# Changes to an antibody Fv against a Bilophila cupin

A phenylalanine in a target loop, surrounded by antibody side chains, marked the starting binding site on this Cupin 2 domain-containing protein from Bilophila. All structures were computer models, and the effects on binding were predicted from them rather than measured.

Target: MNGKRNILFVDKDAYPSLEEPELFDTLAAGAGSIRVERIVSNGQVTPEGEWYDQDLDEWVVVLEGEARLHYMDGEEVGLKKGDSLFLPKRRKHRVVYTSSPCIWLAIHADLLTPQSVVADAI

Starting Fv: VH: EVQLVESGAEVKKPGASVKVSCKASGYLFDNDLIHWVRQAPGQRLEWMGWIMMGRFYIKYSQKFQDRVTITRDTSASTAYMELSSLRSEDTAIYYCARSEGPSTDESGKWKSLALDYWGQGTLVTVSS VL: QSALTQPASVSGSPGQSITISCTGTSSDIGKYNYVSWFQQHPGKAPKLMLYDVSKRPSGVSSRFSGSKSGNTASLTISGLQAEDEADYYCSSSPRGKPMVFGGGTKLTVL

Structure prediction before any mutation:
């Protein structure tokens, strides 16, 4: 898993009937101070040779448009409307493409990794 | 981490009721489920029902629905199971166990209810 | 309430692999991947070993693996160790239906 999840997508067979409980998906979890931001891009990218190297984890979702990111280790991630991404702290990355417009919602905090939410939070 | 601690063993007469508590230490999400599962001596595990700890959903096994009441106190992170009209065949160890509530995986598909944390069990003995 | 069928016992020698089966119907095993496996030592609560047929919780040895074919799920334990001697239960939690358990399998390590 590259930490990508489309938050708008629910498999058609997963929708609950009226007699069933609602579905409650934990998309991110953490403790401490939290910063929630909306980012508006209109084609902006990370300048060549520059990398984000963040002290906090980030969970981000594209609300409108699309984008692409490159990690310093060579992995690439494309994001379209509804795609969320978990960006671990200290993992260097850069944005190499944004559409015009691209609207993002981002959360910065000390976050738990998505797989650890089901098991003990260590 | 989640730890579940149940109330102590009980000895009851037929016809009485028993109420077992299950206190969670650590963090539970409001949609986490506490299940009740019993095991009579030498018998298989038998699911009795679940309650969602911070919401208003409860599900009972059809076998037990007329005699079991599951409740919770969200502020104390504690669930309760009360079984009435006890019979000798109700002699068993009663476990509480936690699962995530109904949810989907990263592919948008429904996730099964995995009982990942268990209480130590409460022995209920029903003797004439 | 439906029940899942497991062999009453299996045995193996240290270092060997063994497989425990869990057979149900299409509605509890065949159509869905909602099978869990539990290990229970005497006097202890069950411990989740596998869920969703083959997924391991954090802290469970990779010697434990799971699979499914048709209406039968399987737990495989490789590299048997003395501490693997226990009772093993499968469960199925089909959506919208009560959770059901197998009758259990006593594993003896000889």
């Amino acid at each position: 898993m590259n930490g990508k999840r489309n938050i708008l997508f629910v498999d058609k067979d997963a929708y609950p009937s009226l007699e069933e409980p609602e579905l409650f998906d934990t998309l991110a979890a953490g403790a401490g101070s939290i910063r929630v931001e909306r980012i508006v891009s209109n084609g902006q990218v990370t300048p060549e040779g520059e990398w984000y190297d963040q002290d906090l984890d980030e969970w981000v979702v594209v609300l409108e448009g699309e984008a692409r990111l490159h990690y310093m280790d060579g992995e690439e991630v494309g994001l379209k409307k509804g795609d969320s991404l978990f960006l671990p702290k200290r993992r260097k990355h850069r944005v190499v493409y944004t559409s015009s417009p691209c609207i993002w919602l981002a959360i910065h905090a000390d976050l738990l990794t998505p797989q650890s939410v089901v098991a003990d939070a260590i | 981490e989640v730890q579940l601690v149940e109330s102590g063993a009980e000895v009851k007469k037929p016809g009485a009721s028993v109420k077992v508590s299950c206190k969670a230490s650590g963090y539970l999400f409001d949609n986490d489920l506490i299940h009740w599962v019993r095991q009579a001596p030498g018998q298989r595990l038998e699911w009795m029902g679940w309650i969602m700890m911070g919401r208003f959903y409860i599900k009972y096994s059809q076998k037990f629905q007329d005699r079991v009441t599951i409740t919770r106190d969200t502020s104390a992170s504690t669930a309760y199971m009360e079984l009435s009209s006890l019979r000798s065949e109700d002699t068993a160890i009663y476990y509480c166990a936690r699962s995530e509530g109904p949810s989907t995986d990263e592919s948008g598909k429904w996730k099964s209810l995995a009982l990942d944390y268990w209480g130590q069990g409460t022995l209920v003995t029903v003797s004439s | 309430q439906s029940a899942l069928t497991q062999p009453a016992s299996v045995s193996g020698s240290p270092g060997q692999s063994i497989t425990i089966s869990c057979t149900g119907t299409s509605s509890d095993i065949g159509k869905y991947n909602y099978v869990s496996w539990f290990q229970q030592h005497p006097g202890k609560a069950p411990k989740l070993m596998l869920y969703d047929v083959s997924k391991r919780p954090s802290g469970v040895s990779s010697r434990f693996s799971g699979s499914k074919s048709g209406n039968t799920a399987s737990l495989t334990i490789s590299g048997l160790q003395a501490e693997d001697e226990a009772d093993y239960y499968c469960s199925s939690s089909p959506r919208g239906k009560p959770m059901v358990f197998g009758g259990g399998t006593k594993l003896t390590v000889l």

HC and LC mark the antibody's heavy and light chains, and residues without either prefix belong to the target. Numbering is sequential along each chain.

The phenylalanine, Phe24, lay against HC Asn31, HC Met52, HC Arg55 and HC Tyr57. CDR-H3 reached Arg5, Asp11 and Asp25, while CDR-L3 met Glu20. Each candidate was built from and compared with the reference, the best design up to that point.

## HC R98Y, HC Y117T and LC R95Y

This candidate ranked far worse and was discarded. It gave no reliable pose. LC Arg95 in CDR-L3 had formed a salt bridge with Glu20 and hydrogen bonds to the backbone from Asp13 to Tyr15. Losing its charge may have mattered, although the CDR-H3 changes could also have disturbed that loop's base.

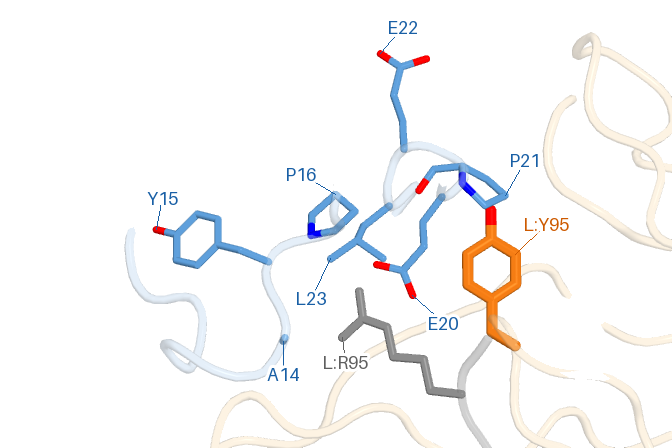
LC R95Y laid onto the reference pose near Ala14, Tyr15 and Glu20, with the old side chain gray, the new one orange and target residues blue. Throughout, dashed lines are the polar contacts of just the one model drawn; the description keeps to bonds found in a majority of the models.

## HC E106F and HC D116F

These CDR-H3 changes were predicted to improve binding and entered the reference. HC Phe106 kept the glutamate's contact with Arg5 and added Gly3, while HC Phe116 reached Ala119 from a position that had lacked a steady partner. Replacing acids with aromatic rings plausibly added packing surface.

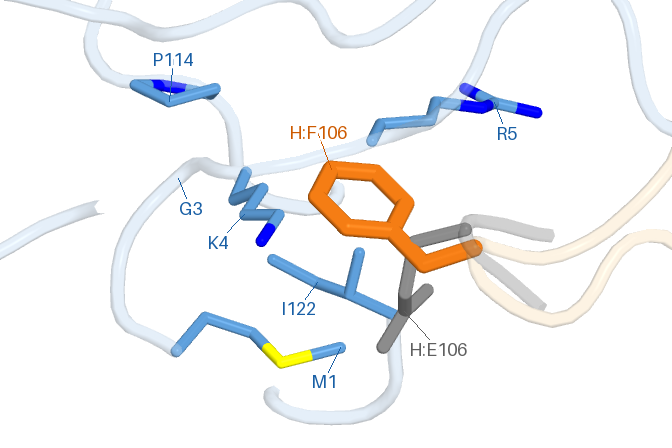
HC E106F beside Gly3, Lys4 and Arg5.

## HC E100L, HC W110R and HC L115I

The candidate ranked better, and all three CDR-H3 changes were carried forward. Where tryptophan had only grazed Ala14 and Leu23, HC Arg110 packed against both, hydrogen-bonded to the Ala14 backbone and formed a salt bridge with Glu20. Arginine thus seemed suited to this partly acidic patch, though its effect was not isolated. HC Leu100 made only marginal contact, and HC Ile115 had no steady partner.

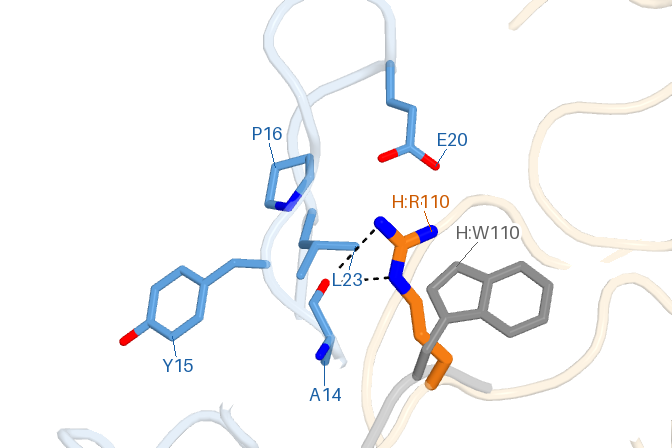
HC W110R among Ala14, Glu20 and Leu23.

## HC S103R and HC T104N

This CDR-H3 pair was predicted to impair binding and was dropped. HC Thr104 had hydrogen-bonded to Arg5 and Asp25 through both backbone and side chain, whereas asparagine kept only the backbone bond to Asp25. HC Arg103, like the serine, merely brushed the target. New contacts between LC Tyr51 and Asp120 came with a possible repulsion between LC Asp52 and that same acid.

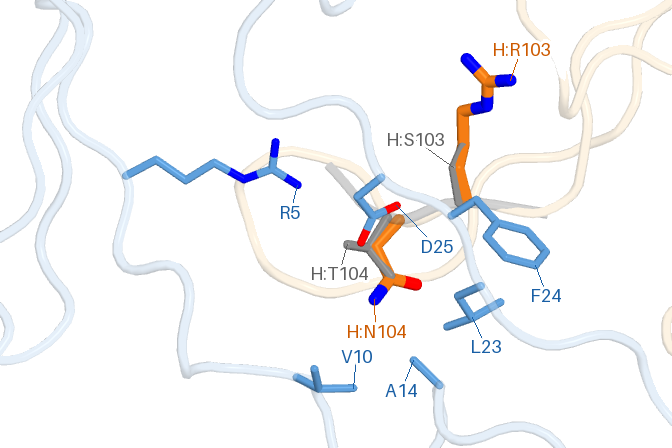
HC T104N and HC S103R near Arg5, Phe24 and Asp25.

## HC P102V and HC T104L

With these CDR-H3 changes the design ranked worse, so the reference stood. Valine touched Leu23 but lost the proline's packing against Pro21 and its backbone bond with Phe24. Leucine packed against Val10, Leu23 and Asp25 but retained only the backbone bond to Arg5. Added nonpolar contact apparently did not make up for the lost hydrogen bonds.

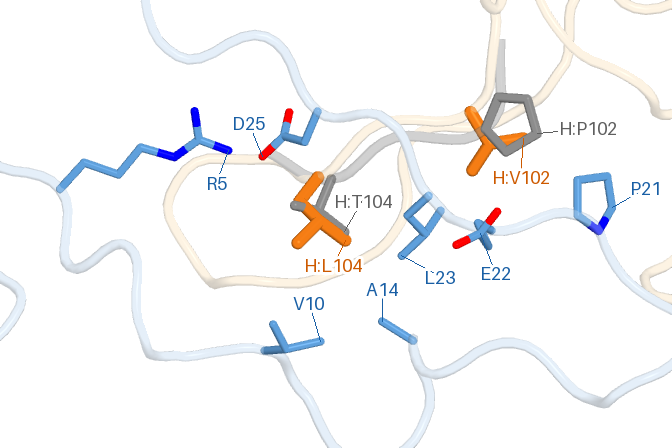
HC T104L and HC P102V with Arg5, Pro21, Leu23 and Asp25.

## HC N31L, HC P102I and HC G108I

This combination ranked far worse and was rejected. No dependable pose emerged. In the reference, HC Asn31 in CDR-H1 and HC Pro102 had hydrogen-bonded to the Phe24 backbone, and HC Gly108 in CDR-H3 to the Asp11 backbone. Branched side chains may have obstructed these close approaches.

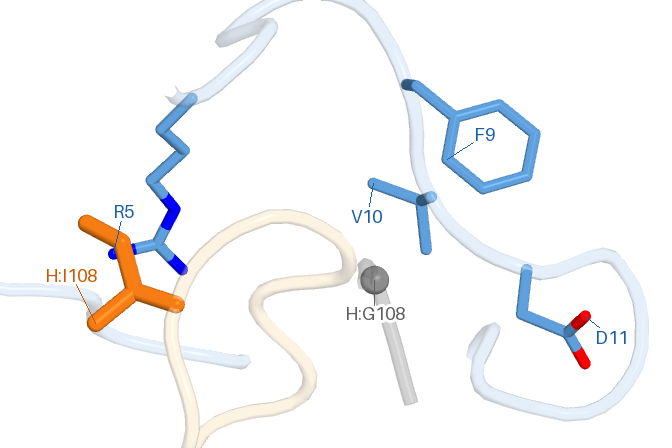
HC G108I laid onto the reference pose beside Phe9, Val10 and Asp11.

## HC F106E, HC S107D and HC F116D

Predicted binding was about the same with these CDR-H3 changes, which were not kept. HC Glu106 largely lost the ring's packing against Lys4 and Arg5, HC Asp107 stayed peripheral, and HC Asp116 met Val117 instead of Asp120. The pose shifted, bringing HC Phe29 onto Thr26 and LC Tyr51 onto Val118. These contacts may have compensated, and the two phenylalanines did not appear indispensable.

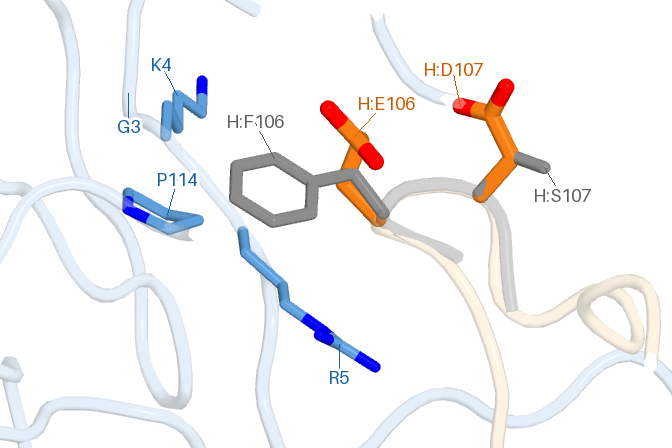
HC F106E and HC S107D with Gly3, Lys4 and Arg5.

## HC T104V

On its own, this change was predicted to impair binding and was set aside. Valine resembles threonine in shape but has a methyl in place of the hydroxyl. It kept the backbone bonds to Arg5 and Asp25 and lost the side-chain bonds, pointing to the hydroxyl as the useful feature. The neighbouring backbone bond from HC Asp105 to Arg5 also disappeared.

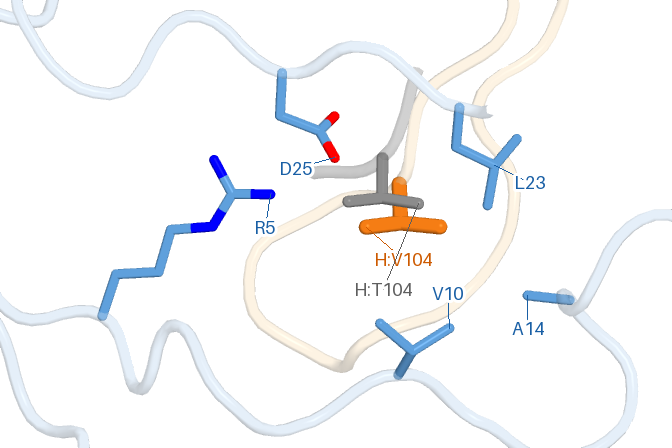
HC T104V near Arg5, Leu23 and Asp25.

## HC S107I and HC G108F

These CDR-H3 changes ranked far worse and were abandoned. The Fv could not be placed with confidence. HC Ser107 had scarcely touched Phe9, whereas HC Gly108 had paired with the Asp11 backbone. Glycine's small size and flexibility may have permitted that pairing, although it was never replaced alone.

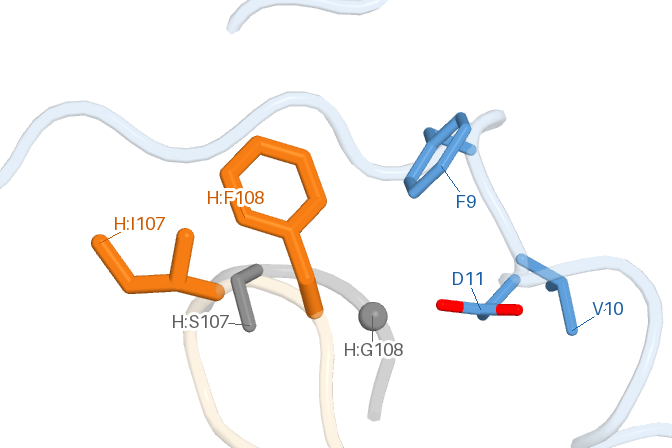
HC G108F and HC S107I beside Phe9, Val10 and Asp11.

## HC T104S, HC Y117R and LC P57R

The candidate ranked about level with the reference and was not adopted. Serine preserved the threonine's hydrogen bonds to Arg5 and Asp25, consistent with a need for the hydroxyl. HC Arg117 lost the tyrosine's contact with Ala121. LC Arg57 in CDR-L2 came just within reach of Ile122, which gained contacts with LC Tyr51 and LC Ser58.

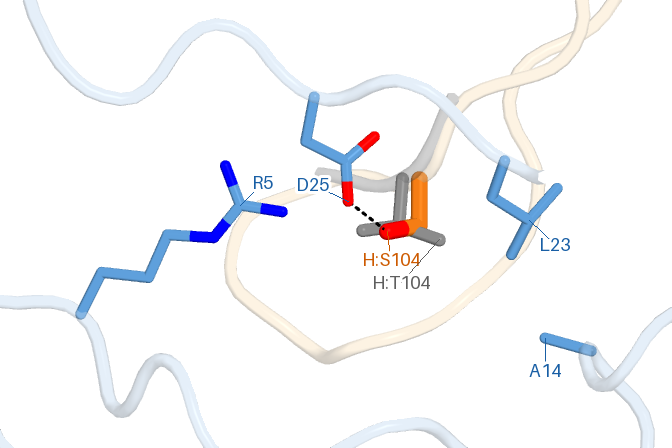
HC T104S beside Arg5 and Asp25.

## HC T104D, HC D105N and HC R110K

Together, these CDR-H3 changes were predicted to impair binding severely, and none was retained. Without a trustworthy pose, the cause remained uncertain. HC Asp104 would have put a negative charge beside Asp25, and lysine might not have reproduced the arginine's bonds to Ala14 and Glu20. HC Asp105 had engaged Arg5 through its backbone, which asparagine could in principle also do.

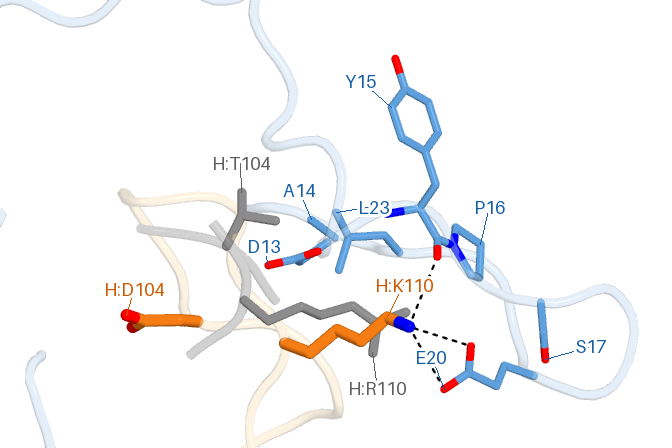
HC R110K and HC T104D with Ala14, Glu20 and Leu23.

## HC L33Y

This CDR-H1 change ranked better and joined the reference. Leucine had made no steady contact, and tyrosine only brushed Pro21. However, HC Phe29 gained packing against Thr26, HC Met52 against Pro21 and HC Pro102 against Leu23. The larger ring may have helped indirectly by settling the surrounding loops.

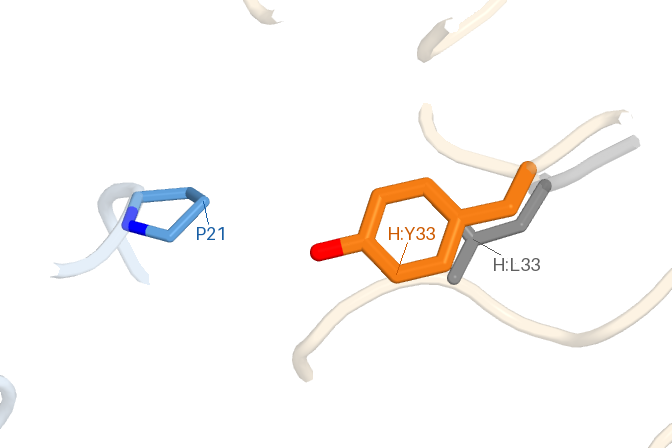
HC L33Y near Pro21.

## LC K97S

The ranking hardly moved with this CDR-L3 change, and it was left out. Neither side chain contacted the target steadily. The salt bridge between HC Arg110 and Glu20 disappeared without evident cost, suggesting that it was not decisive by itself.

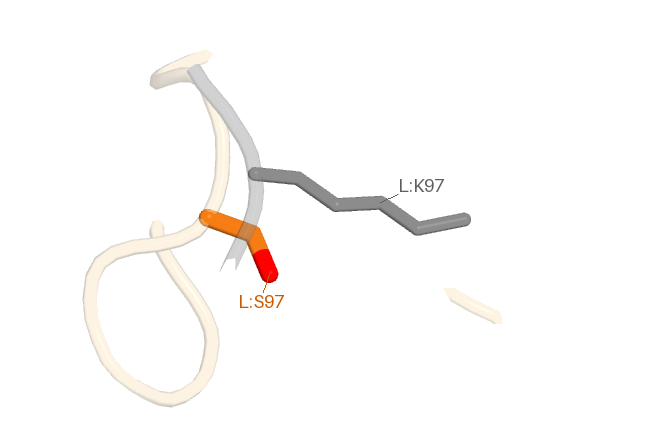
LC K97S, with no target residue close enough to show.

## LC G96S

Predicted binding stayed much the same, and the glycine was kept. Serine turned a glancing CDR-L3 contact with Glu20 into packing, while HC Thr104 lost its packing against Leu23, possibly an even trade.

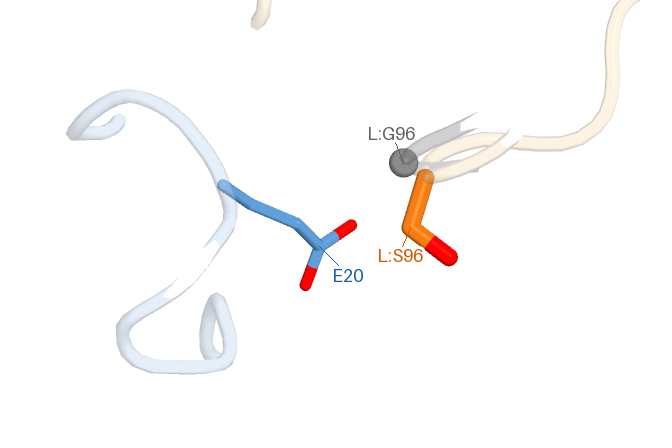
LC G96S beside Glu20.

## LC I29F and LC K97S

This pair ranked alongside the reference and did not replace it. Neither the CDR-L1 nor the CDR-L3 position engaged the target steadily, before or after. Some contacts with Glu20 and Asp120 were lost elsewhere, which the ranking did not reflect.

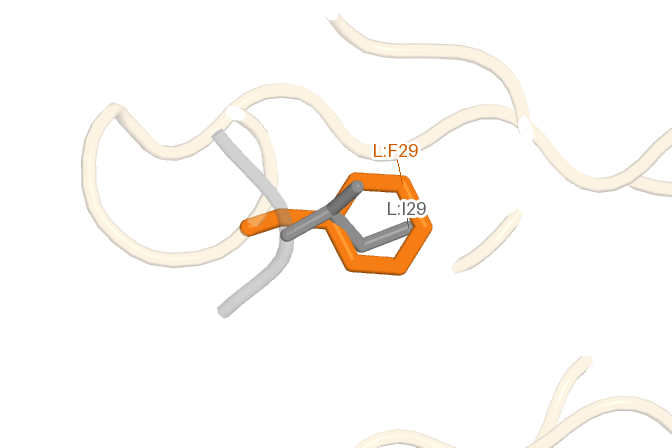
LC I29F, with no target residue near enough to draw.

## HC T104V with HC Tyr33 present

Valine again ranked worse, and threonine stayed. The side-chain hydrogen bonds to Arg5 and Asp25 vanished, as did packing against Leu23 and the backbone bond from HC Asp105 to Arg5. The repeated result strengthened the case for the hydroxyl.

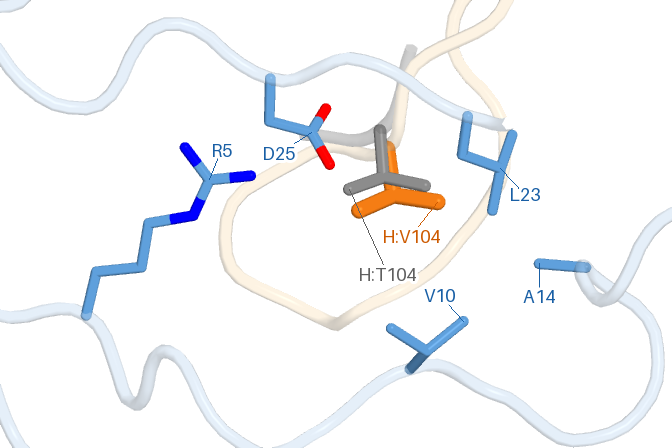
HC T104V with Arg5, Leu23 and Asp25.

## The resulting design

The best design carried HC L33Y, HC E100L, HC E106F, HC W110R, HC L115I and HC D116F. It ranked far better than the starting Fv, and its interface was predicted with moderate confidence.

Final Fv: VH: EVQLVESGAEVKKPGASVKVSCKASGYLFDNDYIHWVRQAPGQRLEWMGWIMMGRFYIKYSQKFQDRVTITRDTSASTAYMELSSLRSEDTAIYYCARSLGPSTDFSGKRKSLAIFYWGQGTLVTVSS VL: QSALTQPASVSGSPGQSITISCTGTSSDIGKYNYVSWFQQHPGKAPKLMLYDVSKRPSGVSSRFSGSKSGNTASLTISGLQAEDEADYYCSSSPRGKPMVFGGGTKLTVL

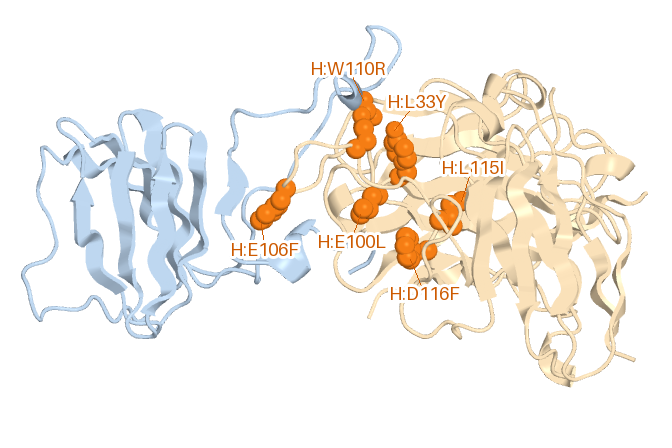
The final complex, with the target pale blue, the Fv pale orange and the changed side chains as orange spheres.

## What the predictions favored

The predictions favored an interface led by CDR-H3. The clearest preference was for a small hydroxyl side chain at HC position 104, threonine or probably serine, bridging Arg5 and Asp25. HC Pro102 and HC Gly108 supplied backbone pairing with Phe24 and Asp11, while HC Trp50, HC Met52 and HC Tyr57 covered the nonpolar patch of Pro21 and Phe24.

HC Tyr33 was the only gain traced to a single change. Arginines at HC 110 and LC 95 appeared to suit Glu20 and the nearby backbone. Phenylalanines at HC 106 and HC 116 packed against the target's terminal segments, though the evidence that they were needed was weaker.

The predictions argued against removing the hydroxyl at HC 104 and, from combined changes only, against adding bulk at HC 108 or replacing HC Pro102 or either of those arginines. Changes at the light chain's periphery offered little.